# Mutating a minibinder against a Nocardia immunity protein

The target is immunity protein 35 of a polymorphic toxin system from Nocardia, or possibly one domain of it.

Target sequence: MAAVDTMDIHAYPTECTTPVTLAEAERLTERYLSFDDDAGRGIANRITEFDTCFVVVAIFTPPPATENRTPPSPLPIGGTVSTIDKATGAITLWPTYPPDLVAEHHAAAVRTNRLIIEETWPASS

Starting binder: QKISKEEIIKLAEEFIKENDYSEYMFRRLKRMLLGNYAIFKSKEDVKEFLEKFKEYIDYYFKN

Predicted starting complex, target first:
Amino acid sequence: MAAVDTMDIHAYPTECTTPVTLAEAERLTERYLSFDDDAGRGIANRITEFDTCFVVVAIFTPPPATENRTPPSPLPIGGTVSTIDKATGAITLWPTYPPDLVAEHHAAAVRTNRLIIEETWPASS
Amino acid sequence: QKISKEEIIKLAEEFIKENDYSEYMFRRLKRMLLGNYAIFKSKEDVKEFLEKFKEYIDYYFKN
């Protein structure tokens, strides 16, 4: 995805201890990336550690399909993909890309000073 | 013209209201749209995503 490689990557601030450990990443995930009804909706977060960040994937396990209707076409909505920057704890929201690719883009953004930490989360959070 | 984050959030609000979806669904949808912000070029791209999102949610969640 060439456009993602050349764009500034916007991250949102968190209250955390840095450098971020796995335990802190778990706490940040629960506080900033989880919603109360996730379990009831079949959504769980999976955290994978990389050199510069943790990648958090919201994994959706859908309920059994109803037999009365044709299943919808696949969507790239399997869940949200986020990174937690190890140096700052800042969280970036990503398109639904493979975690390895997201981590590579995150590292590149850090190396080239394209990781922009916003002052606040969008009002929509 | 590139759509703004504010315009995306407004489209999400209208979509949730039109479909009588829950506050949980609104928060989740906003997260997904903001994650895909980089690839949305216009309002039409967002509307296309919302149409596919609706098909998926109506089939699997029924709310």

Every structure and binding outcome described here is computed, and none is measured.

The starting design has 63 residues in three helices. Helix 1 hydrogen-bonds to target Y12, helix 2 runs from target F35 and D38 to target P95, and helix 3 lays aromatic rings against target F60 and the proline-rich loop after it. Each mutant is built on and compared with the reference, the best design so far. Residues belong to the binder unless marked as the target's.

## Contacts around target P95 and F60

N36→S and A38→V alter residues resting on target P95 and M7, respectively. Were the binder to take on both, the predicted result would be essentially no change in binding. V38 reaches both target residues while S36 only grazes the proline, so the effects may cancel. Neither is kept.

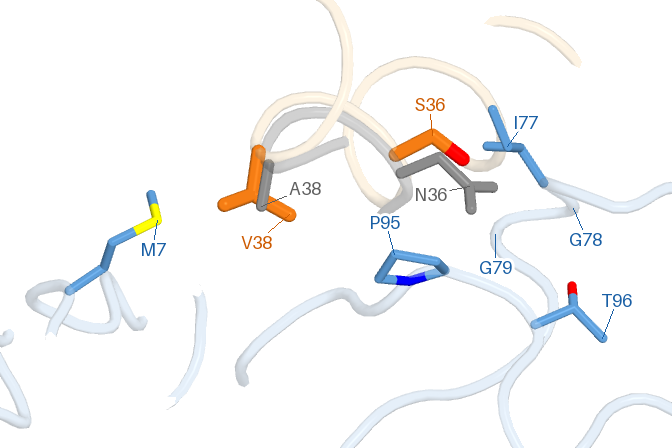
N36→S and A38→V near target M7 and P95, with old side chains gray, new ones orange and target residues blue. The close-ups each come from a single predicted structure, whose polar contacts are dashed; only those that persist from model to model count as bonds in the text.

I39→L changes another neighbor of target P95, and Y56→F a ring lying against target F60 and L75. Our calculations indicate that the pair favors complex formation, and this mutant becomes the reference. L39 keeps its contact, while F56 meets target F60 and I77. Dropping the hydroxyl may suit these nonpolar surroundings, though neither mutation is tested alone.

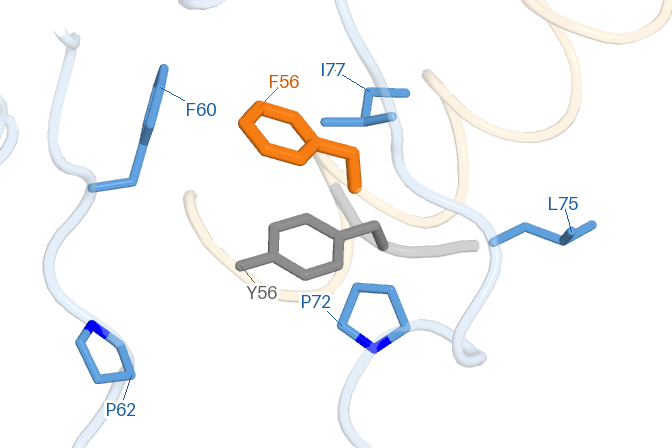
Y56→F among target F60, L75 and I77.

## Target F35, D38 and neighboring surfaces

S22→G and Y24→E come next. S22 skims target R41, while Y24 covers target F35, D37 and R41 and hydrogen-bonds to target D38. The mutations are predicted to weaken binding greatly, leaving no reliable docked structure. Glutamate probably fits poorly because it replaces a broad ring with a negative charge beside the aspartates.

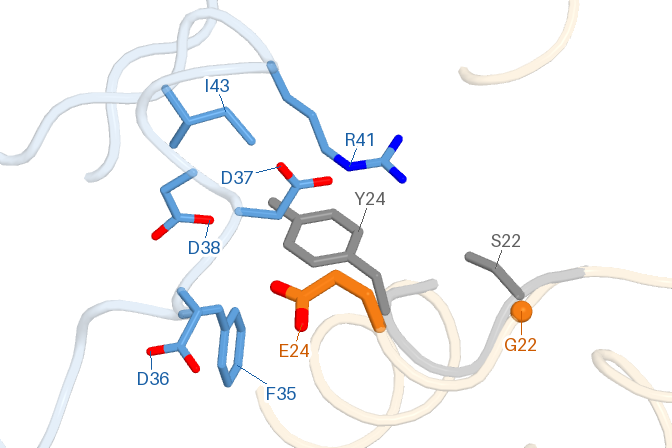
Y24→E and S22→G, overlaid on the reference pose near target F35, D37, D38 and R41.

R28→A, L34→F, A38→G and K62→M are made together. R28 touches target F35 and F60 and forms a salt bridge with target D38, and L34 lies on target L93 and P122. A38 brushes target M7, and K62 sits near the like-charged target R69. The computed outcome is a large loss of binding, with the binder's placement uncertain. Removing the salt bridge is one plausible cause among several.

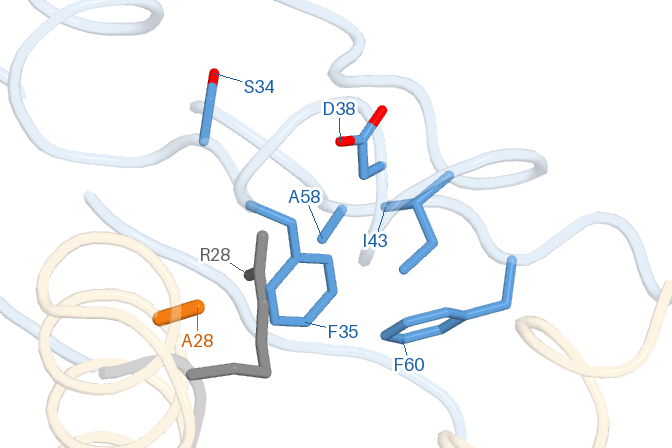
R28→A beside target F35, D38 and F60.

R27→M and Y60→D replace side chains that lean on target F35 and on target F60, T61 and P62, respectively. What they do in the model is sharply reduce binding, and no convincing complex emerges. A short, charged aspartate is probably a poor substitute for a ring on this largely nonpolar surface.

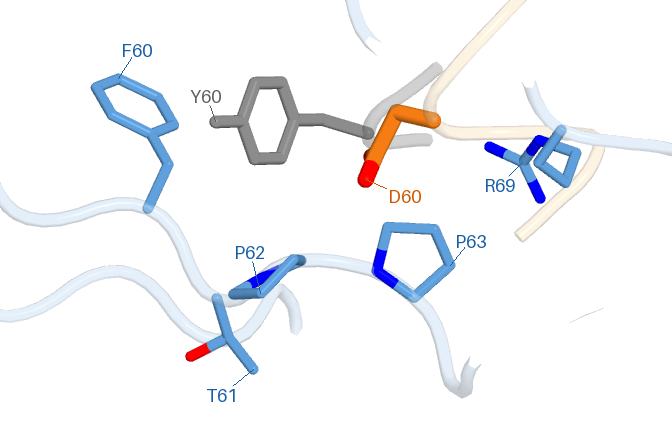
Y60→D, overlaid on the reference pose near target F60, T61 and P62.

R28→E reverses the charge facing target D38, and K30→I changes a residue in marginal contact with target S124. With both, the expected result would be a severe loss of binding. The model finds no dependable arrangement, consistent with an attraction to target D38 turning into repulsion.

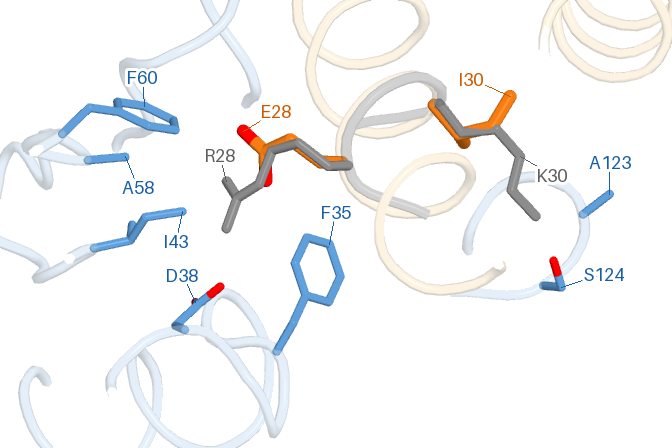
R28→E and K30→I, overlaid on the reference pose near target D38 and S124.

## Target R41, T96 and the C-terminal tail

The next mutant combines I9→L, M25→D, M32→I and N36→Y. I9 grazes target P122 and A123, M25 grazes target R41, M32 contacts target I77 and G79, and N36 contacts target G78. Our calculations indicate that the set favors binding, and all four are carried forward.

D25 forms a salt bridge with target R41, and Y36 rests on target P95 while hydrogen-bonding to the side chain and backbone of target T96. I32 meets target T80, and L9 remains peripheral. The new polar pairings are likely contributors, but their effects cannot be separated.

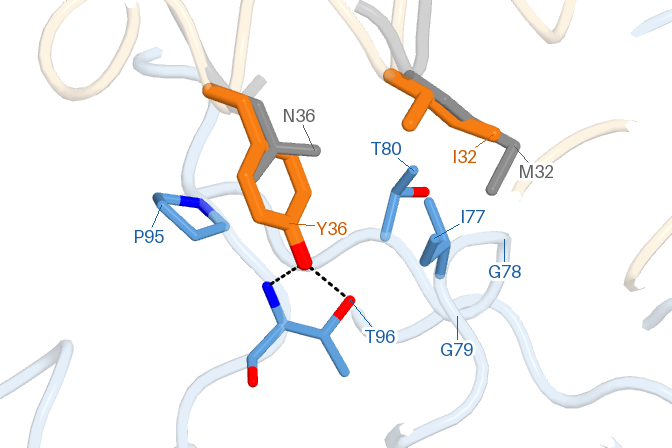
N36→Y and M32→I near target T80, P95 and T96.

E6→K changes a residue with no persistent target contact, and R27→K one that lies on target F35. The pair is predicted to improve binding and joins the reference. K27 retains its contact and K6 lightly touches target A123 to S125, while K5 and L9 settle against target P122. A positive charge may suit this acidic target and help seat helix 1 along its tail.

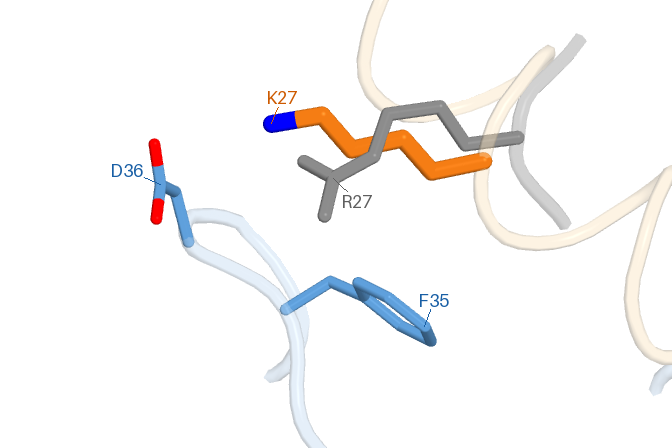
R27→K beside target F35 and D36.

K5→I replaces a lysine that hydrogen-bonds to target Y12 and rests on target P122, while E55→D shortens a residue that scarcely reaches target P72. The modelled outcome is a large loss of binding. Isoleucine cannot make that hydrogen bond, and L9 and E13 also lose contacts with the tail. D55 changes little, pointing to K5→I as the likelier cause.

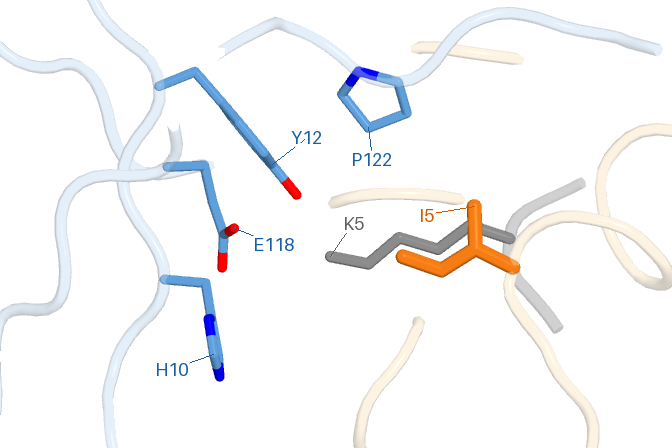
K5→I near target Y12 and P122.

## The helix 2 face and its flanks

K10→Y, D25→N, R28→L and Y60→I are combined. K10 brushes target S124, D25 and R28 pair with target R41 and D38, and Y60 spans target F60, P62, P63 and P72. Their predicted effect is to cut binding drastically, with no trustworthy complex. Losing the charge pairs and a ring together probably removes too much support.

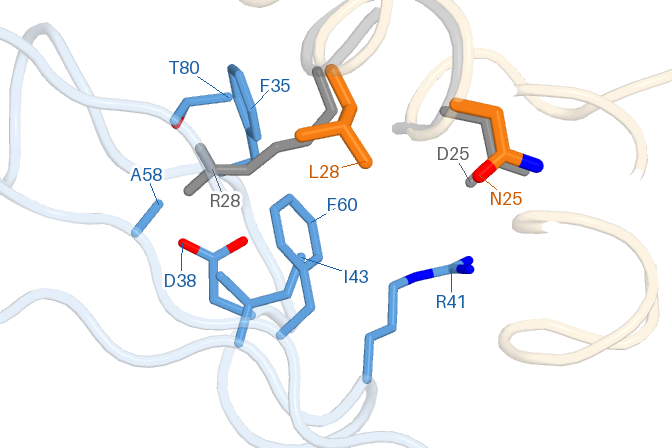
R28→L and D25→N near target F35, D38 and R41.

Y24→N shrinks the residue covering target F35, D37, D38 and R41, and I57→V trims one at the edge of target I77. Were the binder to adopt these, the computed result would be weaker binding. N24 hydrogen-bonds to target D36 and D37 but no longer reaches target D38 or R41, and V57 loses touch. The new bonds apparently do not make up for the lost coverage.

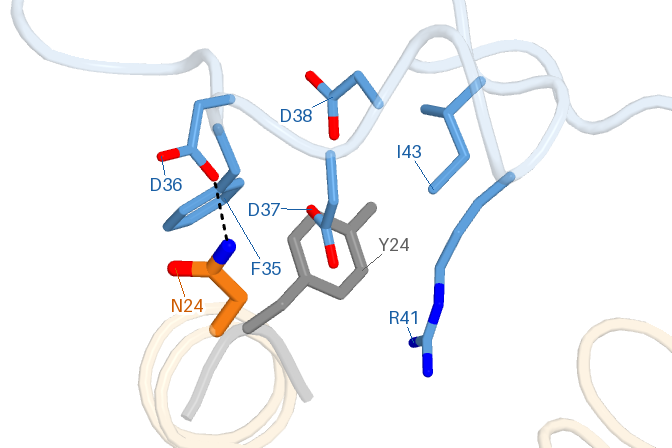
Y24→N near target F35, D36, D37 and D38.

D25→L, R31→N, Y36→W and F56→L alter the partners of target R41, F35, T96 and F60, respectively. R31 also bonds to the backbone of target Y32 and touches target L93 and W121. Our calculations indicate that the set strongly disfavors complex formation. L25 loses the salt bridge, N31 keeps only target L93, W36 shifts its hydrogen bonding to the backbone of target G79, and L56 contacts only target L75. Any of these could contribute.

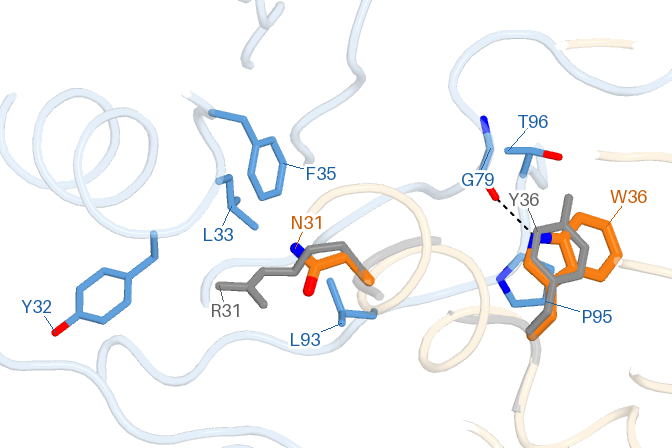
R31→N and Y36→W near target Y32, L93, P95 and T96.

Y24→N, at the ring bonded to target D38, is now paired with L34→I, at the leucine on target L93 and P122. This combination is predicted to weaken binding. I34 keeps its contacts and adds target Y12, while N24 behaves as before. In both N24 mutants, R28 lies near the like-charged target R41, suggesting that the tyrosine helps organize this patch.

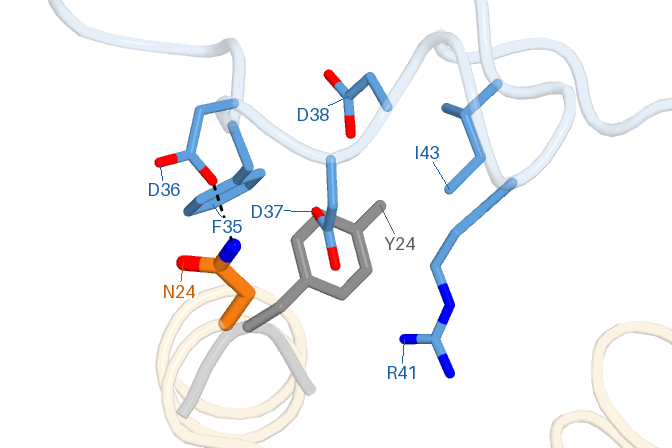
Y24→N beside target F35, D38 and R41.

Y24→K and Y36→N remove the tyrosines that hydrogen-bond to target D38 and T96. The expected outcome is a steep loss of binding. The binder shifts, with K24 touching only target D37 and N36 only target P95. The rings may hold opposite ends of helix 2 in place.

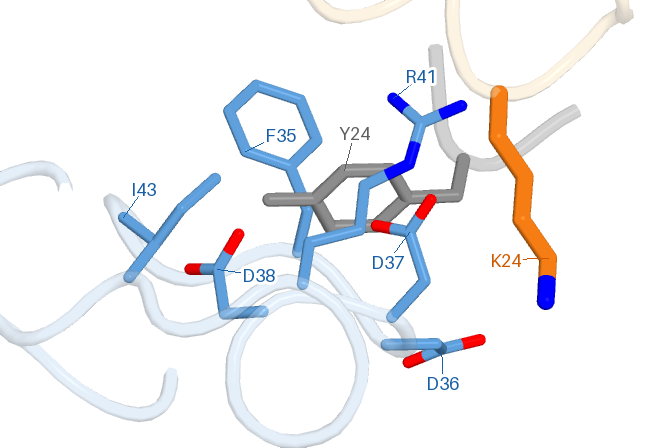
Y24→K near target D37, D38 and R41.

K6→M changes the lysine skirting the target's tail, and L34→I again alters the contact with target L93 and P122. What they do in the prediction is greatly reduce binding. I34 again adds target Y12, but M6 makes no lasting contact, and K5 and L9 leave target P122. Helix 1 may be loosening, although these small changes do not fully explain so large a loss.

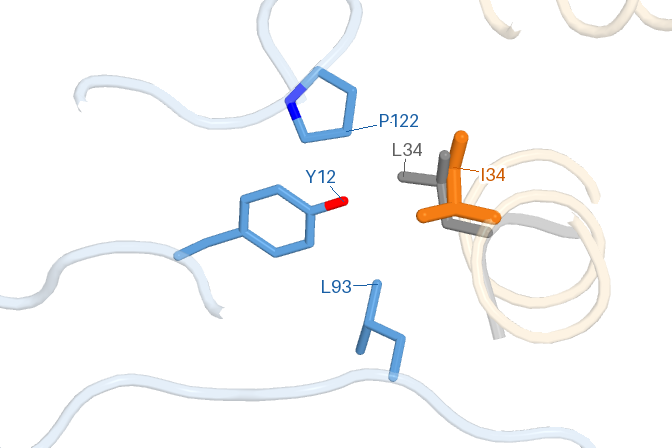
L34→I among target Y12, L93 and P122.

L9→Y enlarges the residue lying along target P122 to S124. R28→F replaces the arginine that pairs with target D38, touches target F35 and bonds to the backbone of target L33. With both, the modelled result would be much weaker binding. The binder moves, leaving F28 on target F60 and Y9 on target P122 alone. As with the other replacements at position 28, the missing positive charge is a likely factor.

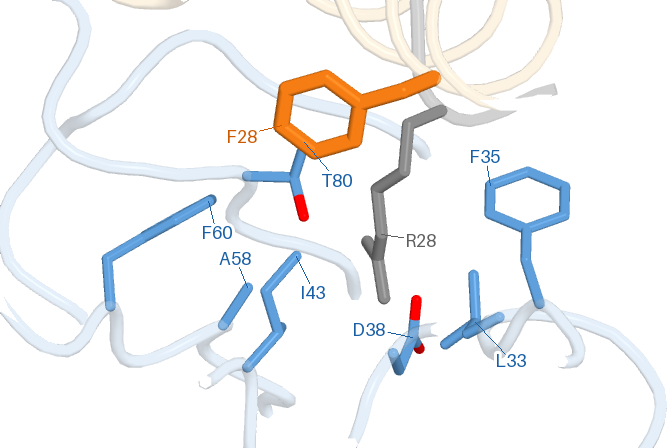
R28→F near target F35, D38 and F60.

Y24→G strips away the ring over target F35 and D38, and A38→P puts proline in helix 2 at a faint contact with target M7. Our calculations indicate that the pair disfavors binding. G24 hardly reaches target F35, P38 has no steady contact, and R28 again approaches target R41. The lost ring probably matters, and proline may also strain the helix.

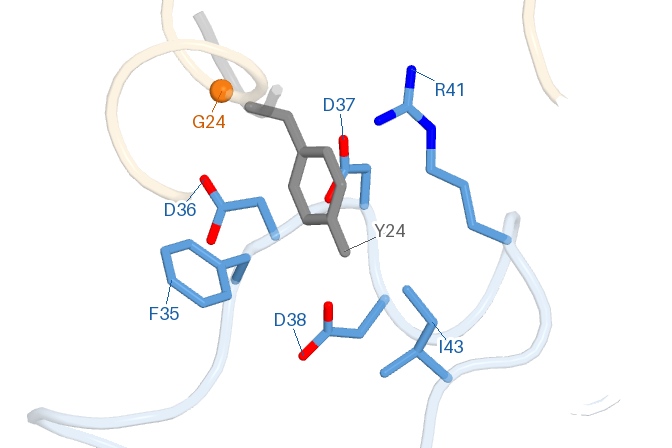
Y24→G near target F35, D37, D38 and R41.

## What the target wants from a binder

The best design carries E6→K, I9→L, M25→D, R27→K, M32→I, N36→Y, I39→L and Y56→F. It is predicted to bind far better than the start, with a confidently modelled interface.

Final binder: QKISKKEILKLAEEFIKENDYSEYDFKRLKRILLGYYALFKSKEDVKEFLEKFKEFIDYYFKN

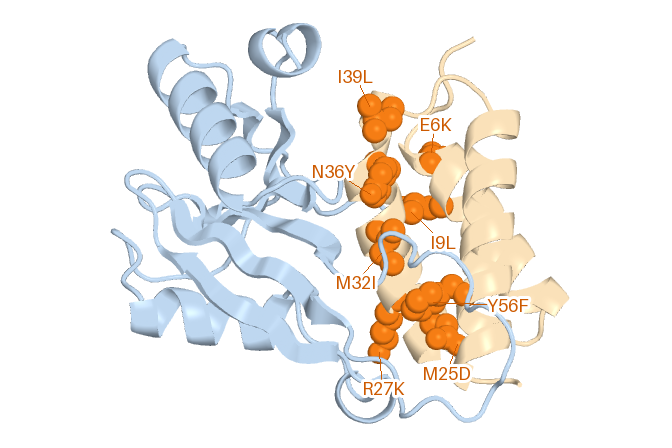
The final complex, with the target pale blue, the binder pale orange and the changed side chains as orange spheres.

Because mutations come in groups, preferences at individual positions are inferences. On helix 2, the predictions favor complementary charges, with R28 facing target D38 and D25 facing target R41. They also favor large side chains that both pack and hydrogen-bond: Y24 at target F35 and D38, R31 at target Y32 and F35, and Y36 at target P95 and T96. Aliphatic I32, L34 and L39 cover the nonpolar surface near target I77, L93 and P95.

On helix 3, the predictions favor aromatic F56, Y59, Y60 and F61 around target F60 and the proline-rich loop. On helix 1, they favor K5 bonded to target Y12, with K6, L9 and E13 along the target's tail.

The changes to avoid, according to the predictions, are removing or reversing the charge at 28, replacing the rings at 24 or 60 with smaller or charged residues, and exchanging the lysines at 5 or 6 for nonpolar ones.